# Minibinder substitutions against a HotDog ACOT-type domain-containing protein

The target is a HotDog ACOT-type domain-containing protein from Verrucomicrobiota.

Target sequence: MQPAALVRKIMNNAISVRHEKTLLIRPEFLNHGGTVFGGYMMQWADDMAYNAASLAFPSAGFVTKLFGQFDFKAPVRGGDIVKIYSEVESRGTTSCKIQVWAINARTQAEVFRTFAVMVNVRDGKKVRLDEPLWNREGGFP

Starting binder sequence: SIKETYRQIERLADRVINEAKTKEEAARLLRQMIAKFKQLIRELEDAVRYGKFKSPEQKEYVEKLIEFYKKAVRELQEEVRRLQ

All structures and binding outcomes described here are computed rather than measured.

## K52→L

The loop substitution K52→L is predicted to be neutral. Lysine only grazes target P141, whereas leucine rests against it, but this added nonpolar contact brings no evident benefit. The starting design remains the parent sequence.

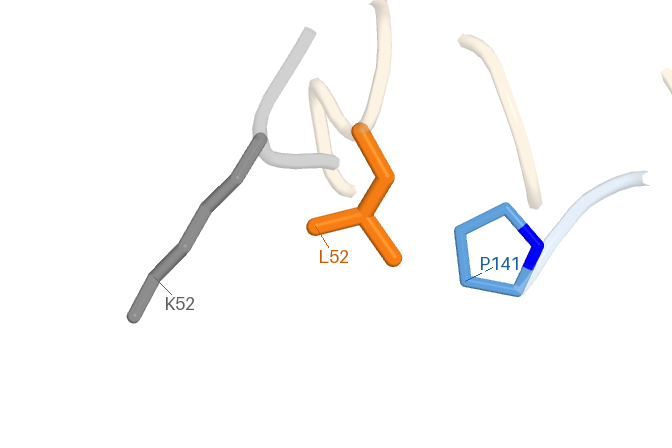
K52→L beside target P141, with the old side chain gray, the new one orange and target residues blue. In every panel, a dashed line is a polar contact in that particular model; a bond that most other predictions lack is treated as absent in the text.

## L40→F, F68→N and E79→M

Together, L40→F in helix 2 and F68→N and E79→M in helix 3 greatly improve the modelled interface, and this variant becomes the parent sequence. F40 keeps leucine's contact with target W134. Position 68 trades packing against target I10, N13 and A14 for a hydrogen bond to the backbone of target S16. M79, like glutamate, meets target P3 and L6, a nonpolar patch that plausibly prefers an uncharged neighbor. Binder Y61 also gains a hydrogen bond to the backbone of target I15. The individual contributions cannot be separated.

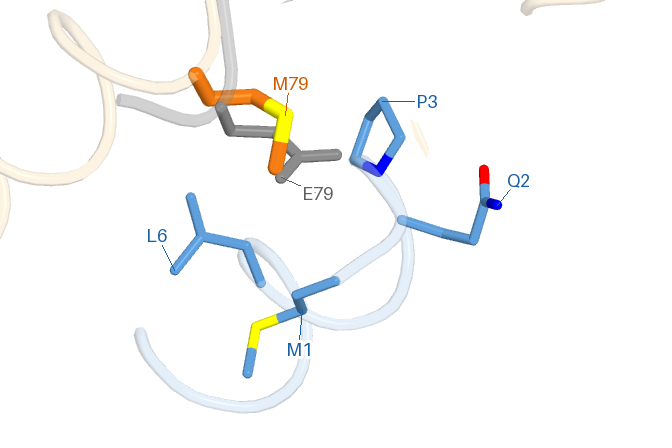
E79→M with target M1, Q2, P3 and L6.

## Y61→S

With Y61→S in helix 3, the binder is far less likely to bind, by the model. Tyrosine lies against target V17, L55, A56 and L133 and hydrogen-bonds to the I15 backbone; serine retains only L55. Binder K3, Q58 and L65 also lose contacts, suggesting that the long aromatic side chain anchors the surrounding interface. Y61 is kept.

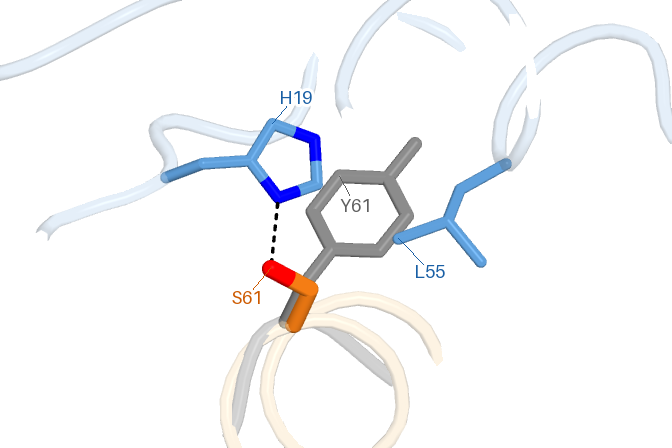
Y61→S with target H19 and L55, the old binder overlaid on the new pose.

## Y6→A, F53→V and A72→V

Combining Y6→A in helix 1, F53→V in a loop and A72→V in helix 3 is computed to be unfavorable. Position 6 loses target M11 and A14, keeping only W134, while V53 and V72 still touch target F140 and I10, respectively. Removing aromatic surface may loosen the packing, although no single substitution can be blamed. None is retained.

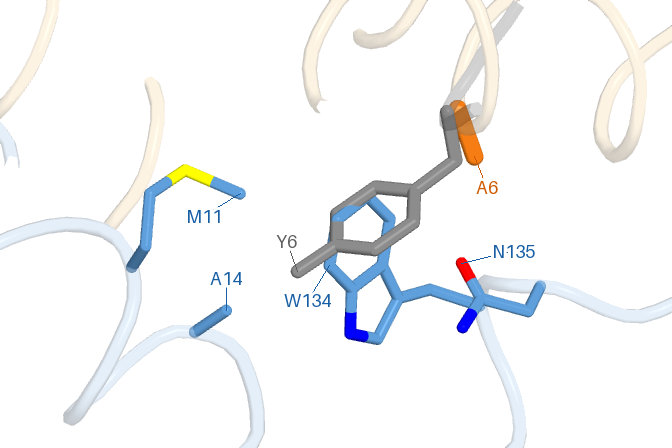
Y6→A with target M11, A14, W134 and N135.

## A72→F

On its own, A72→F in helix 3 is predicted to be advantageous. Alanine touches only target I10, while phenylalanine also reaches N13, probably covering more of the target helix with its broad ring. F72 enters the parent sequence.

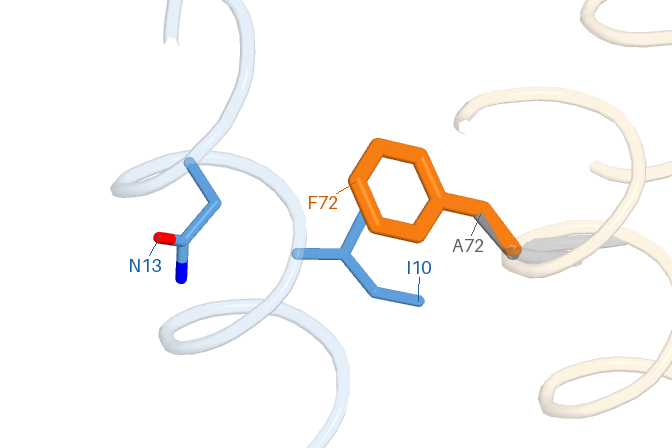
A72→F with target I10 and N13.

## S55→N

The modelled interface is about as good with the loop substitution S55→N as without it. Serine has no persistent target contact and asparagine merely brushes target P141, as expected of a peripheral position. The parent sequence keeps serine.

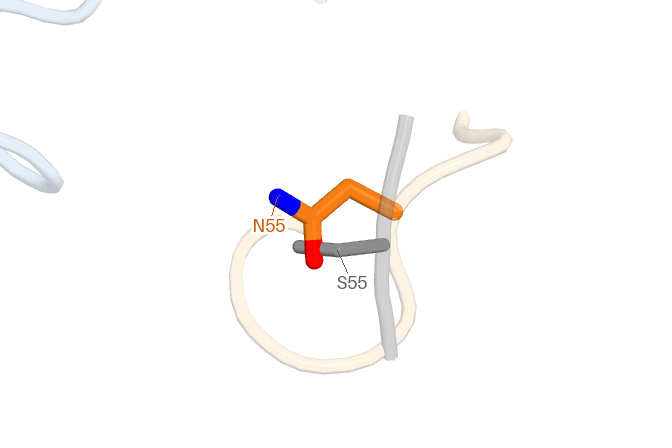
S55→N, with no target residue close enough to be drawn.

## A13→S, Y61→L and Y69→L

The variant carrying A13→S in helix 1 with Y61→L and Y69→L in helix 3 is a much poorer predicted binder. S13 still meets target M11. L61 keeps only target L55, and L69 touches target A14, but both lose tyrosine's hydrogen bond to the target backbone (at I15 and A14, respectively). Leucine has no hydroxyl to offer there. The damage at position 61 resembles that from serine and could explain much of the decline, though it is not isolated here. The variant is discarded.

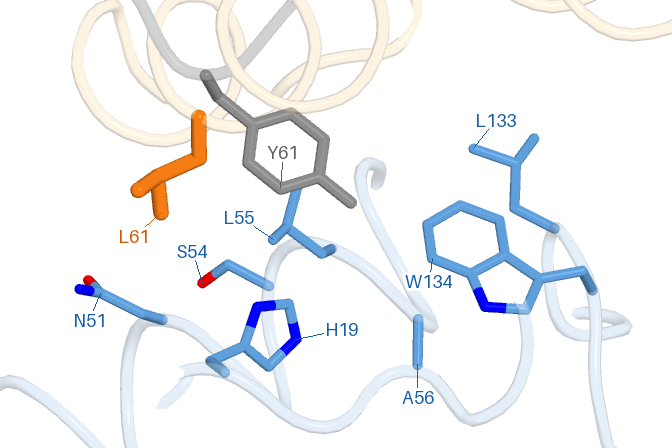
Y61→L with target H19, N51, S54, L55, A56, L133 and W134.

## E57→T

E57→T, early in helix 3, is predicted to be damaging. Threonine sits against target L55, which glutamate scarcely reaches, so the contacts do not explain the result. Threonine's lower helix propensity is one possible cause. E57 stays.

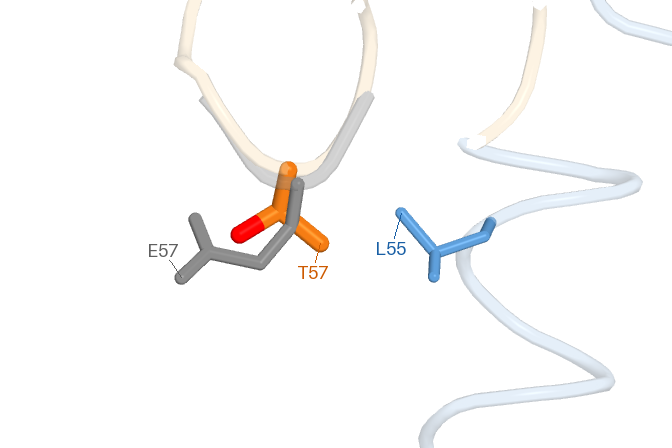
E57→T with target L55.

## Q58→Y

Q58→Y in helix 3 yields a better predicted binder and is carried forward. Glutamine contacts only target L133. Tyrosine fits against target L55, F140 and P141 and hydrogen-bonds to the L133 backbone, while binder K54 gains a main-chain hydrogen bond with target P141. A ring with a polar tip appears well matched to this nonpolar site bordered by available backbone.

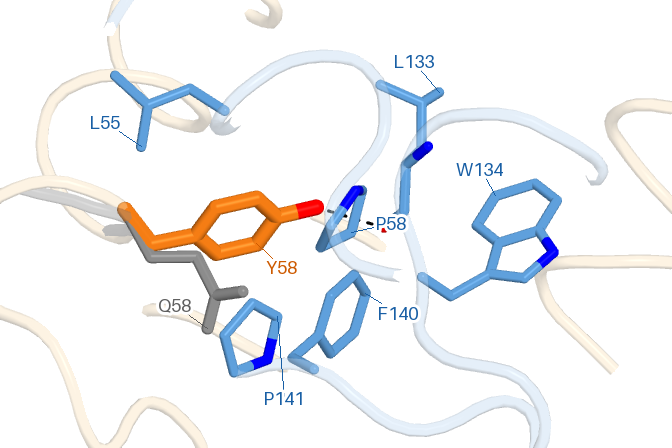
Q58→Y with target L55, P58, L133, W134, F140 and P141.

## I2→W

At the start of helix 1, I2→W is predicted to be tolerated, without gain. Isoleucine touches both target W134 and F140, whereas tryptophan touches only F140, so the extra bulk finds no new partner. The parent sequence is unchanged.

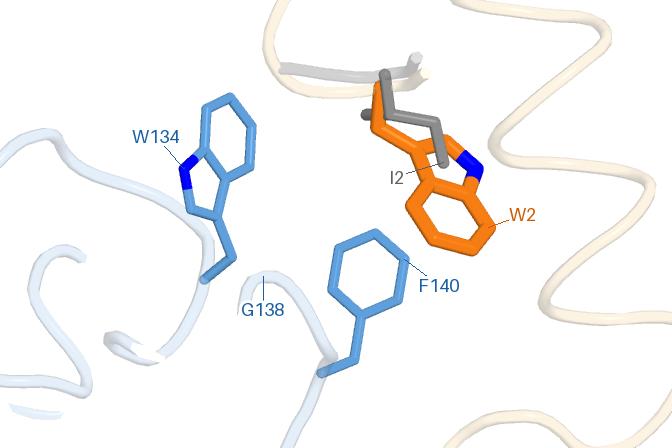
I2→W with target W134, G138 and F140.

## Y58→W

The modelled interface deteriorates with Y58→W. Tryptophan keeps target L55 and P141 and adds P58, but gives up F140 and the hydrogen bond to the L133 backbone. This suggests that tyrosine's shape and hydroxyl matter more than ring size, and Y58 is retained.

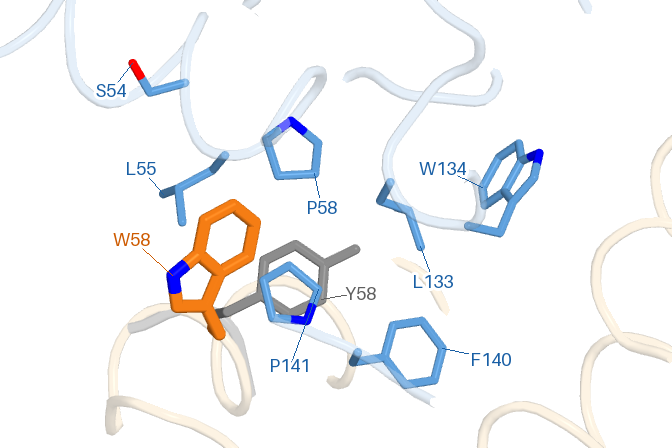
Y58→W with target S54, L55, P58, L133, W134, F140 and P141.

## M79→L

M79→L, late in helix 3, is computed to make little difference. Leucine loses target M1 but still covers P3 and L6, implying that the M1 contact is dispensable. Methionine remains in the parent sequence.

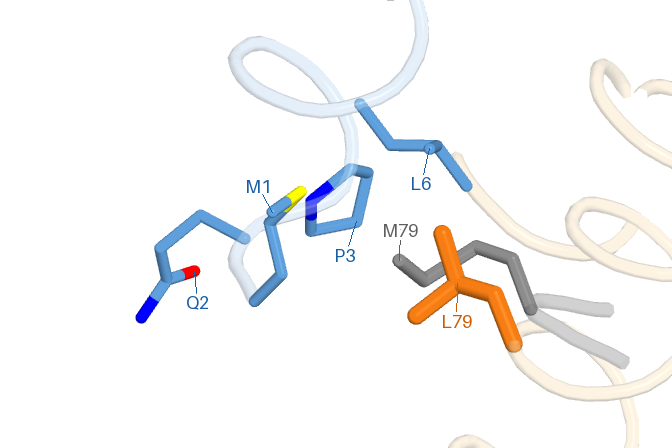
M79→L with target M1, Q2, P3 and L6.

## F40→I, F72→L and L83→M

Jointly, F40→I in helix 2 and F72→L and L83→M in helix 3 are predicted to be severely damaging. F40 lies against target L133 in the parent sequence, whereas isoleucine makes no lasting target contact. L72 keeps target I10 but exchanges N13 for A14, and M83 preserves the contact with target P3. Binder Y58 also loses target F140. The smaller replacements for the phenylalanines may leave the interface underfilled, but their shares are unresolved. All three substitutions are dropped.

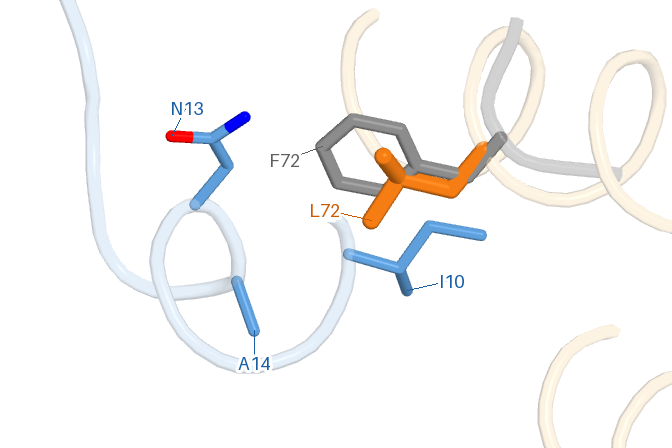
F72→L with target I10, N13 and A14.

## F72→Y

With F72→Y, the binder is about as likely to bind as before, by the model. Tyrosine keeps target I10 but loses N13, and elsewhere binder K3 forms a salt bridge with target E131. Either ring seems adequate, so the N13 contact is probably not essential. F72 is kept.

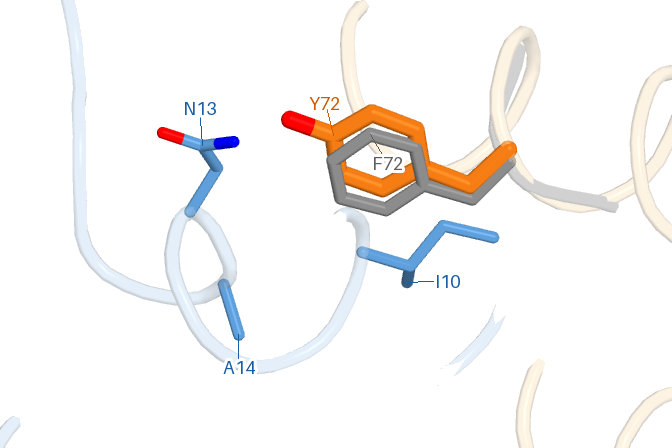
F72→Y with target I10, N13 and A14.

## I2→V, K3→V and M33→A

The combination of I2→V and K3→V in helix 1 with M33→A in helix 2 is computed to be strongly unfavorable. V2 loses target W134, V3 loses target E131, and A33 no longer reaches target V7 or M11. Binder Y58 also loses its backbone hydrogen bond, and binder E75 its salt bridge with target K9. Shortening these side chains together plausibly weakens both ends of the interface. The parent sequence stands.

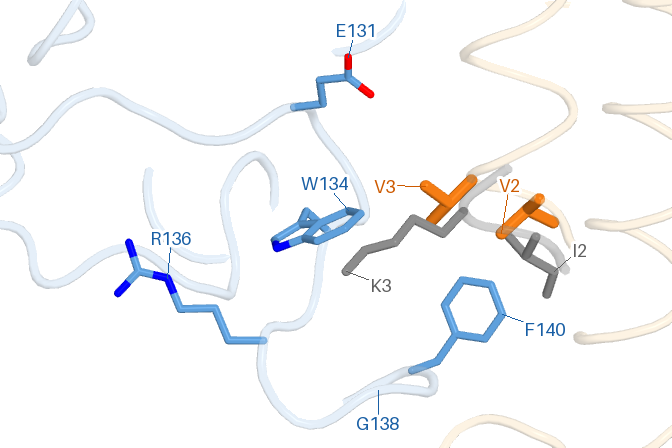
K3→V and I2→V with target E131, W134, R136, G138 and F140.

## M79→V

M79→V gives a predicted binder comparable to the parent sequence. Like leucine, valine gives up target M1 and retains P3 and L6, so this site appears to accept nonpolar side chains of varied size. The substitution is not adopted.

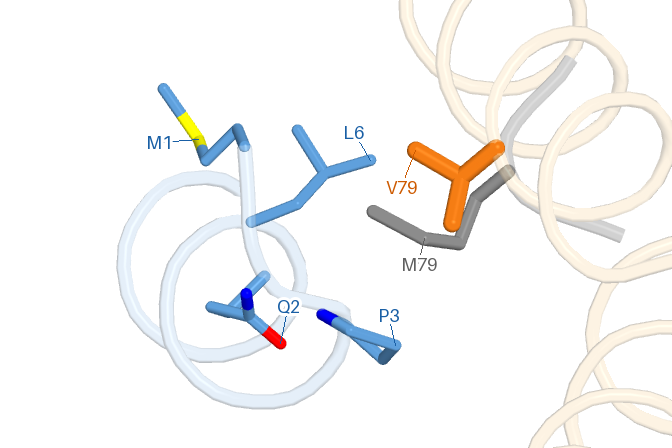
M79→V with target M1, Q2, P3 and L6.

## Final design

The best design carries L40→F, Q58→Y, F68→N, A72→F and E79→M. It is a far better predicted binder than the starting design, and its interface is modelled with confidence.

Final binder sequence: SIKETYRQIERLADRVINEAKTKEEAARLLRQMIAKFKQFIRELEDAVRYGKFKSPEYKEYVEKLIENYKKFVRELQEMVRRLQ

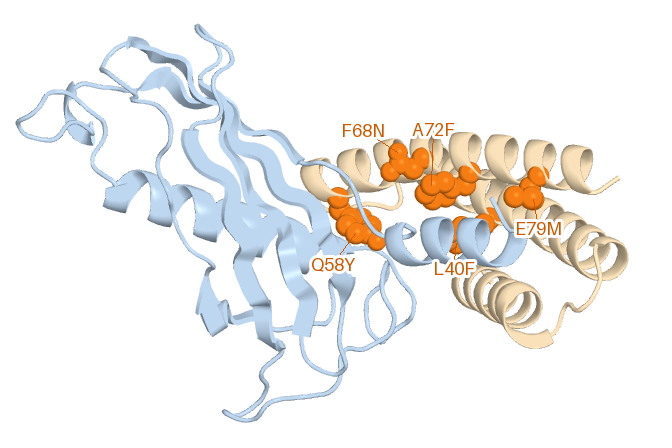
The final complex, with the target pale blue, the binder pale orange and side chains that differ from the start shown as orange spheres.

## What the predictions favor

The predictions favor tyrosines that combine nonpolar packing with hydrogen bonds to the target backbone. Binder Y61, bonded to target I15, and Y58, bonded to target L133, have the clearest support. Binder Y69 and N68 make further bonds to target A14 and S16, though neither is tested alone.

Along the target's N-terminal helix, the model favors phenylalanine or tyrosine at binder position 72, over target I10, and accepts methionine, leucine or valine at 79, over target P3 and L6. Evidence from combined substitutions also supports keeping binder M33 against target V7 and M11, and binder I2, K3, Y6, F40 and F53 along the target's C-terminal loop.

Substitutions to avoid, by these predictions, are smaller residues at binder position 61, tryptophan at 58, threonine at 57 and the shortening of several interface side chains at once. Added contact at binder loop positions 52 and 55, or added bulk at position 2, brings no computed benefit.